The binder covered a mostly helical patch on the probable chemoreceptor glutamine deamidase CheD from Leptospiraceae. Acidic and basic side chains lay there among small and medium-sized hydrophobic ones, with a short loop at one end. The binder was a nanobody of 115 residues, numbered sequentially along the chain rather than by an antibody scheme. Nothing was tested at the bench: all structures and effects on binding were computed.

Target sequence: MNSMKPSVQEIYLQPGEYFWGGENNRVKTLLGSCVAICIWHPRFKIGGMSHCLLPSRGSQGGEQPQAELSGKYVDECLEIFFREMVRAGTRKQDYVVKVFGGGNMFELKDPSGATVGERNIEMLKVVLAREGISIAAQHLGGKGHRNVIFQLWNGDCWVKHADLLLPTGHEET

Starting nanobody: QVQLQESGGGLVQAGGSLRLSCAVSGITFSIDLAYWYRQAPGKQRELVAIISFLGITYYADSAKGRFTISRDNTKNTVYLQMDNLKPEDTAVYYCNAYIGGRSYWGQGTQVTVSS

The predicted pose of the binder on its target:
């Protein structure tokens, strides 16, 4: 019997990072208000994971080259993944998409009435809807943080969600 | 029981404006995403605009700068303000909304732009 057991390469994403790889990869991240997008091709066992901080790029200096899309932004990171799909000779509809995060780490809201997490979730929905992409699984919103593990050999995502205990004076139920 | 009712279409001269409305009734959940599509005679239906619950928008290139999607969540109504209309904007305009994980369509409203 001739078997190979390739070692799993562990990847940990910091905020604003993304990873694209194949079936020997396991990708991990910790999410508060940020969102993770997990994209997986069931046949070729390739795909990627992102850790996006903000919905879109603001009016930041126009000195960034066009080709330097950033994983910080939901819309740009999805574009990065679409480019990877093209490079792989695949189609957007061939991928399974799962999404996580967008939590509220505190009960305090900004004056606009929306949290960063809520805005990230909303942008994610708009961009996926624009492209006609269905979400196969999601774990979004609510309170607290999430640990997410993405296994590229089978496309499974593991999520551990922890609620926050708030400072003194908050309701318990 | 969910119903989408479009209104505000009609005949308008080129350069004019129209405001379409899509009133949604019979719902127990908020409108999540709302869309405007259009279909000209002999053409495929095309996306015009999207708006999320919190007001994040997307516009097709043909609509950018001339059309504005908006919503009033207290009235469960979605709008499309169309300015500087051109004959190529002539189409049936459809409202589409995601509500409670399901997609619903209106019957459409005709917009005709004469030169």
């Amino acid at each position: 019997m001739n078997s190979m057991k390739p070692s799993v390469q562990e990847i940990y994403l910091q905020p604003g990072e993304y990873f694209w790889g194949g079936e020997n990869n396991r990708v991990k991240t910790l999410l508060g208000s940020c969102v993770a997008i997990c994209i997986w091709h069931p046949r070729f066992k390739i795909g990627g994971m992102s850790h996006c901080l903000l919905p879109s790029r603001g009016s930041q200096g126009g000195e960034q080259p066009q080709a330097e899309l950033s994983g910080k932004y939901v819309d740009e990171c999805l574009e990065i993944f679409f480019r990877e799909m093209v490079r792989a000779g695949t189609r957007k509809q061939d991928y399974v998409v799962k999404v996580f995060g967008g939590g509220n780490m505190f009960e305090l809201k900004d004056p606009s009435g929306a949290t960063v997490g809520e805005r990230n979730i909303e942008m994610l929905k708009v961009v996926l809807a624009r492209e006609g992409i269905s979400i196969a699984a999601q774990h979004l919103g609510g309170k607290g943080h999430r640990n997410v593990i993405f296994q590229l050999w089978n496309g499974d995502c593991w999520v551990k969600h922890a609620d926050l205990l708030l400072p003194t004076g908050h309701e318990e139920t | 029981q969910v119903q989408l009712q479009e209104s505000g279409g009609g005949l308008v001269q080129a350069g004019g404006s129209l405001r379409l409305s899509c009133a949604v009734s019979g719902i127990t959940f908020s409108i999540d995403l709302a869309y405007w599509y259009r279909q000209a005679p002999g053409k495929q239906r095309e996306l015009v605009a999207i708006i999320s619950f919190l007001g994040i928008t997307y516009y097709a290139d043909s609509a950018k700068g001339r059309f504005t999607i908006s919503r009033d969540n207290t009235k469960n109504t979605v709008y499309l303000q169309m300015d500087n209309l051109k004959p190529e904007d002539t189409a049936v305009y459809y409202c589409n909304a995601y509500i409670g994980g399901r997609s619903y369509w209106g019957q459409g409203t005709q917009v005709t732009v004469s030169s």

The target's helical face ran from E118 to R130, and the loop comprised S112, G113 and A114. In the starting model, the nanobody's CDR1 met target K125 and A129, while its CDR2 stretched from A114 to R130. Each mutant was made from, and compared with, the working design, meaning the best one found up to that point.

## Glycine at position 34

A34G, in the binder's CDR1, increased predicted affinity and became part of the working design. Neither alanine nor glycine made steady contact with the target, so the contacts did not explain the gain. Removing the methyl group may have let the neighbouring binder residues L33 and Y35 settle differently.

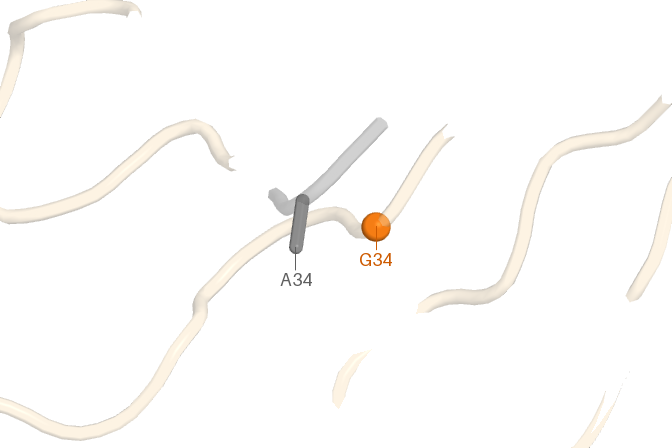
The A34G site, with no target residue near enough to be drawn; in all close-ups the old side chain is gray, the new one orange and target residues blue. These views use one predicted model apiece and draw its polar contacts as dashes; some don't hold up in repeat predictions, and the text doesn't count them.

## Isoleucine at position 32

With D32I, also in CDR1, predicted affinity decreased sharply. The aspartate had formed a salt bridge with target K125, although it also lay near the like charge of E122. The mutant could not be placed reliably on the target. Isoleucine cannot pair with a lysine's charge, and the salt bridge was probably worth more than any relief from repulsion. D32 was retained.

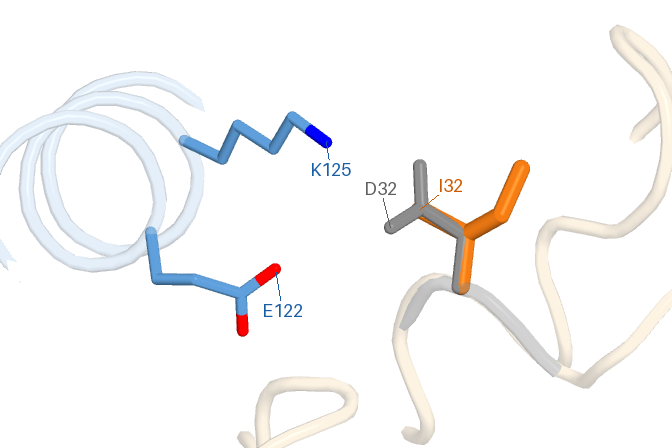
D32I laid onto the earlier design's pose, beside target E122 and K125.

## Glutamate at position 54

The CDR2 mutation L54E caused a large decrease in predicted affinity and was discarded. Leucine had packed against target A114, E118 and E122, with a backbone hydrogen bond to E122. No dependable binding geometry emerged for the mutant, plausibly because it brought a negative charge close to both target glutamates.

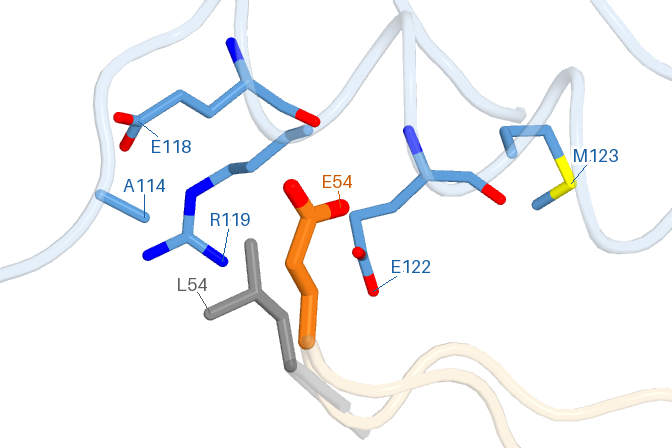
L54E overlaid on the earlier pose, with target A114, E118, R119, E122 and M123.

## Histidine at 54 with alanine at 100

Predicted affinity increased with L54H+G100A, and both mutations were carried forward. Histidine kept the backbone hydrogen bond to target E122 and added a further hydrogen bond to that residue. It packed against E122 and the loop residues S112, G113 and A114, but no longer against E118. Elsewhere, binder D32 lost its unfavorable proximity to E122, and binder F53 lost its backbone hydrogen bond to it.

Position 100, in CDR3, had no steady target contact before or after. A ring that can both pack and donate a hydrogen bond suits a site beside a glutamate, but the mutations were never tried separately, so the gain belonged to the pair.

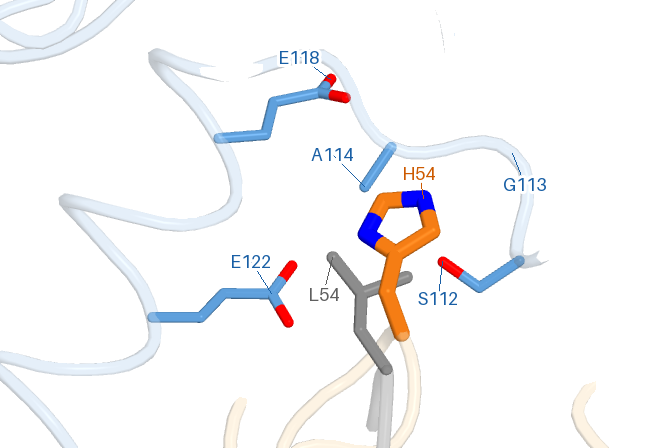
L54H, with target S112, G113, A114, E118 and E122.

## Serine at position 54

H54S decreased predicted affinity substantially, so histidine stayed. The packing on the target loop and hydrogen bonding to E122 gave way to an uncertain pose. Serine can form hydrogen bonds, but it was probably too short to span the space that leucine and histidine had occupied.

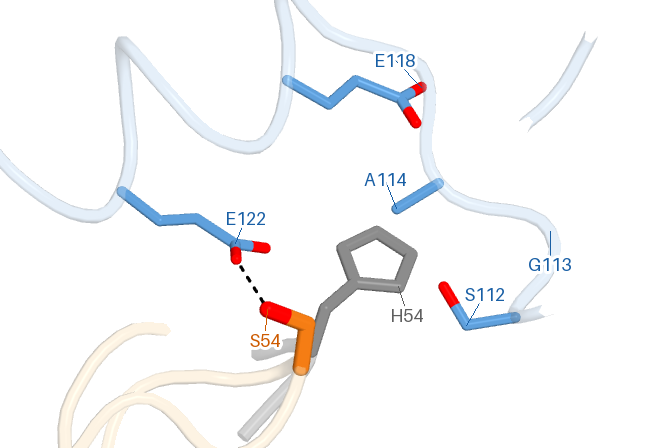
H54S, with target S112, G113, A114, E118 and E122.

## Phenylalanine at position 35

An increase in predicted affinity followed Y35F, which joined the working design. Both rings at this CDR1 position packed against target A129, while binder I56 lost its contact with V126. The contacts offered no clear cause for the gain. The tyrosine hydroxyl had shown no hydrogen bond to the target, and a purely nonpolar ring may have better suited the alanine's methyl group.

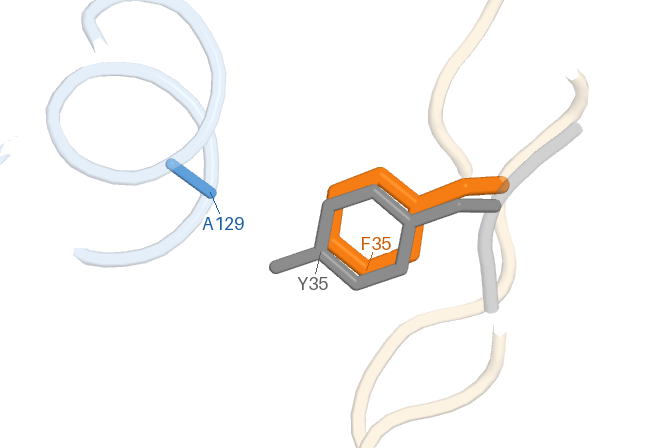
Y35F beside target A129.

## Valine at position 33

For L33V, in CDR1, predicted affinity decreased steeply, and leucine was kept. It had rested against target K125, whose long hydrocarbon stem offers a surface for nonpolar packing. The model found no convincing placement for the mutant. Valine is also hydrophobic, but it is shorter and branches nearer the backbone, suggesting that reach and shape mattered here.

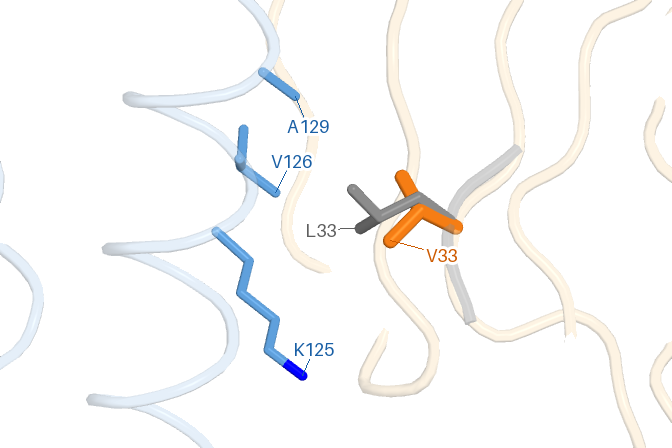
L33V superimposed on the earlier pose, with target K125, V126 and A129.

## Aspartate at position 53

F53D, in CDR2, was set aside after a large decrease in predicted affinity. The phenylalanine had only grazed target E122, whereas the aspartate placed a negative charge close to it. Repulsion was the likely cause, showing how a position that contributes little contact can still be costly to change.

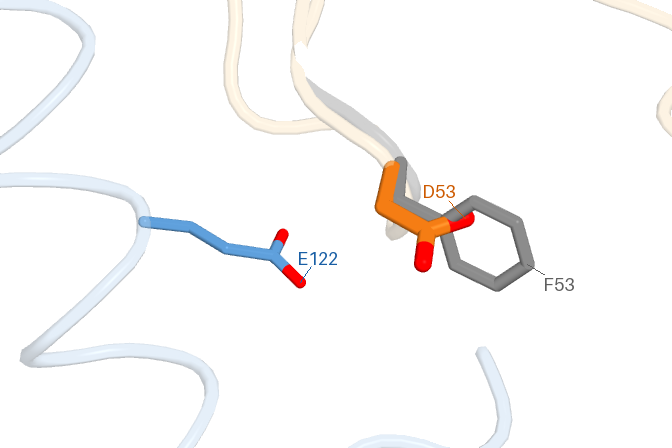
F53D beside target E122.

## Threonine at position 52

Predicted affinity decreased greatly with S52T, and the working design was unchanged. This CDR2 serine had packed against target E122 and hydrogen-bonded to it. Threonine preserves the hydroxyl, yet the mutant's position on the target was unresolved. Its extra methyl group may have crowded the site or turned the hydroxyl away from the glutamate.

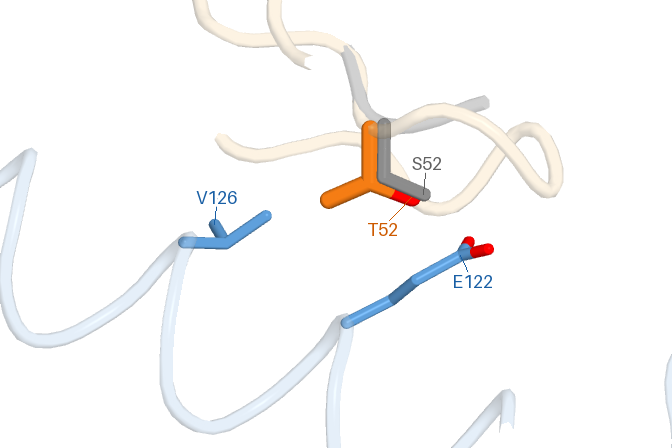
S52T laid onto the earlier pose, with target E122 and V126.

## Tryptophan at 33 with histidine at 58

The double mutant L33W+Y58H showed a large decrease in predicted affinity and was dropped. Binder L33 had packed on target K125, and Y58, in CDR2, on R130. No trustworthy complex was obtained. Tryptophan may have been too bulky for the leucine's place, though the histidine could also have contributed.

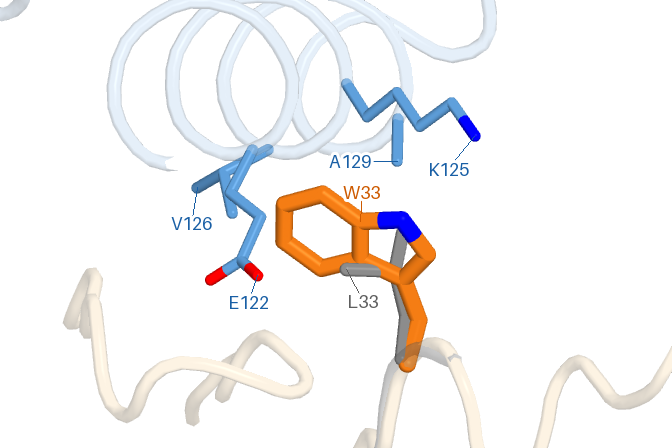
L33W overlaid on the earlier pose, with target E122, K125, V126 and A129.

## Phenylalanine at 52 with lysine at 56

Combining S52F+I56K in CDR2 decreased predicted affinity severely, and neither mutation was kept. S52 had hydrogen-bonded to target E122, and I56 by then packed against R119, E122 and M123. The mutant had no well-defined pose. A large ring replaced the hydroxyl while a positive charge was introduced near an arginine, and either could have been responsible.

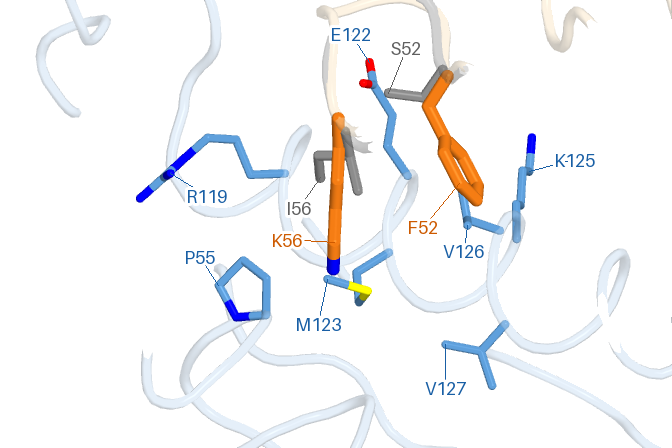
S52F+I56K laid onto the earlier pose, with target P55, R119, E122, M123, K125, V126 and V127.

## Tyrosine at position 56

I56Y brought a large decrease in predicted affinity, leaving isoleucine in place. Tyrosine still packed against target R119, E122 and M123, and additionally reached target P55. The contacts alone did not account for the loss. The larger, flatter side chain may have fitted the helix less well despite touching more of the target.

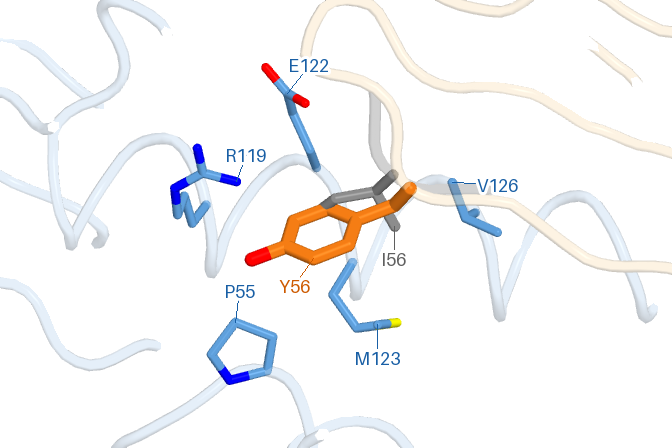
I56Y, with target P55, R119, E122, M123 and V126.

## Serine at position 58

Predicted affinity was essentially unchanged by Y58S, which was not adopted. Tyrosine had packed against target R130, whereas serine only brushed V126 and R130. Meanwhile, binder I56 regained contact with V126, and L33 lost its packing on K125. The aromatic ring thus appeared dispensable, perhaps because the interface could shift to compensate.

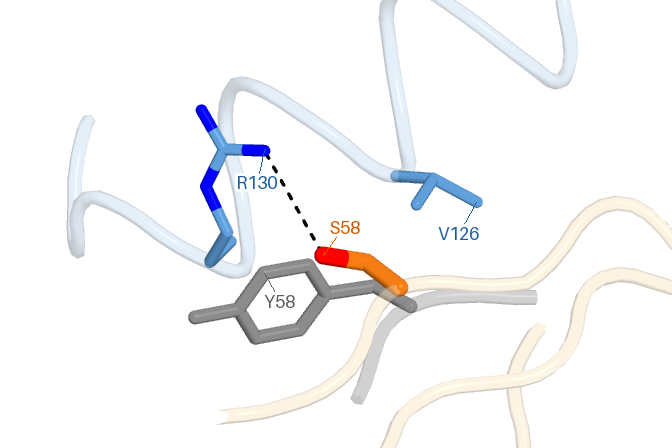
Y58S, with target V126 and R130.

## Asparagine at position 33

L33N decreased predicted affinity by a wide margin and went no further. The leucine's packing on target K125 was replaced by a poorly determined pose. Asparagine branches at the same point as leucine but is smaller and polar. Together with the valine result, this suggested that the site needed both hydrophobicity and leucine's length.

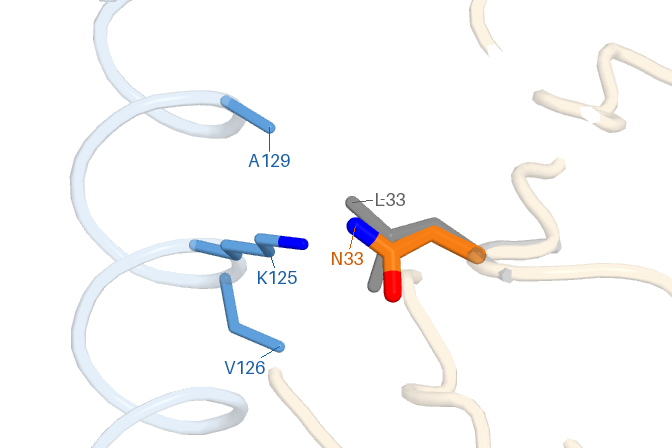
L33N superimposed on the earlier pose, with target K125, V126 and A129.

## Glycine at 50 with alanine at 52

A large decrease in predicted affinity accompanied I50G+S52A, and both original CDR2 residues were retained. I50 had packed against target A129 and R130, and S52 had hydrogen-bonded to E122. The mutant could not be docked with confidence. It lacked both a hydrophobic side chain and a hydroxyl, and the costs of these losses could not be separated.

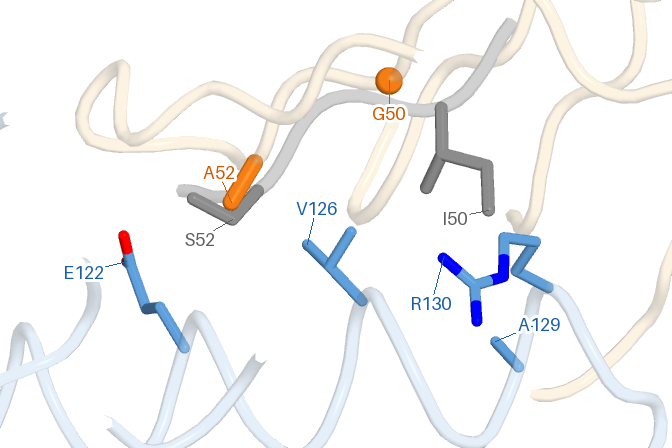
I50G+S52A, with target E122, V126, A129 and R130.

## Threonine at 50 with tyrosine at 54

With I50T+H54Y, predicted affinity decreased heavily, and the pair was rejected. I50 had lain against target A129 and R130, while H54 had packed on G113, A114 and E122 and hydrogen-bonded to E122. The modelled complex was unreliable. Threonine offers less nonpolar surface, and tyrosine may have been too long for the space by the loop, but neither was examined alone.

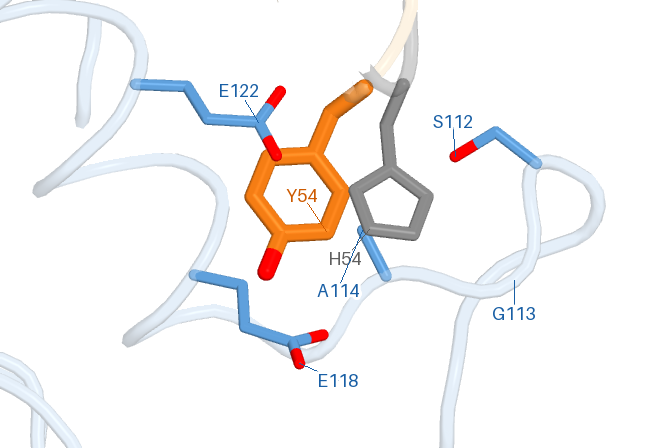
H54Y laid onto the earlier pose, with target S112, G113, A114, E118 and E122.

## The resulting design and the target's preferences

The best design overall carried A34G+Y35F+L54H+G100A. Its predicted affinity was far higher than that of the starting nanobody, and its interface was modelled with confidence.

Final nanobody: QVQLQESGGGLVQAGGSLRLSCAVSGITFSIDLGFWYRQAPGKQRELVAIISFHGITYYADSAKGRFTISRDNTKNTVYLQMDNLKPEDTAVYYCNAYIAGRSYWGQGTQVTVSS

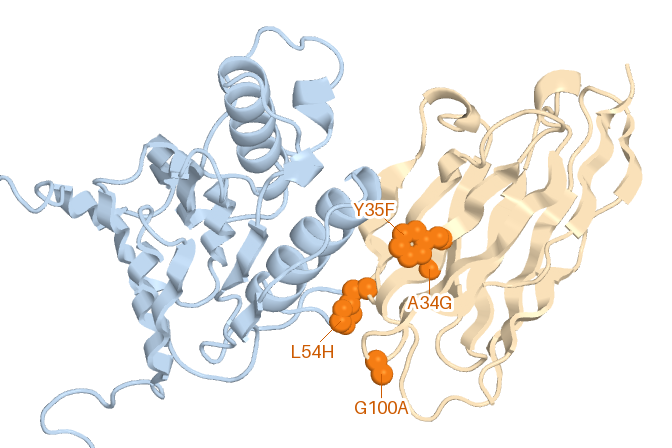
The whole final complex, with the target pale blue, the binder pale orange and the side chains that differ from the start as orange spheres.

The predictions favored a binder organized around target E122, with hydrogen bonds from a small serine at 52 and a histidine at 54 that also packed on the adjacent loop. At target K125, they favored aspartate at 32 for the salt bridge and leucine at 33 for packing. Nonpolar side chains covered the rest: I56 against R119, E122 and M123, F35 against A129, I50 against A129 and R130, and framework L47 against R130. Position 58 accepted serine as readily as tyrosine. Glycine was preferred at 34 without touching the target, while alanine at 100 was supported only in combination with H54.

The predictions disfavored acidic residues at 53 or 54 near E122, loss of the charge at 32, shorter side chains at 33, serine at 54 and tyrosine at 56. Even the conservative mutations S52T and L33V were strongly penalized, suggesting that this surface required the right side-chain shape as well as the right chemistry.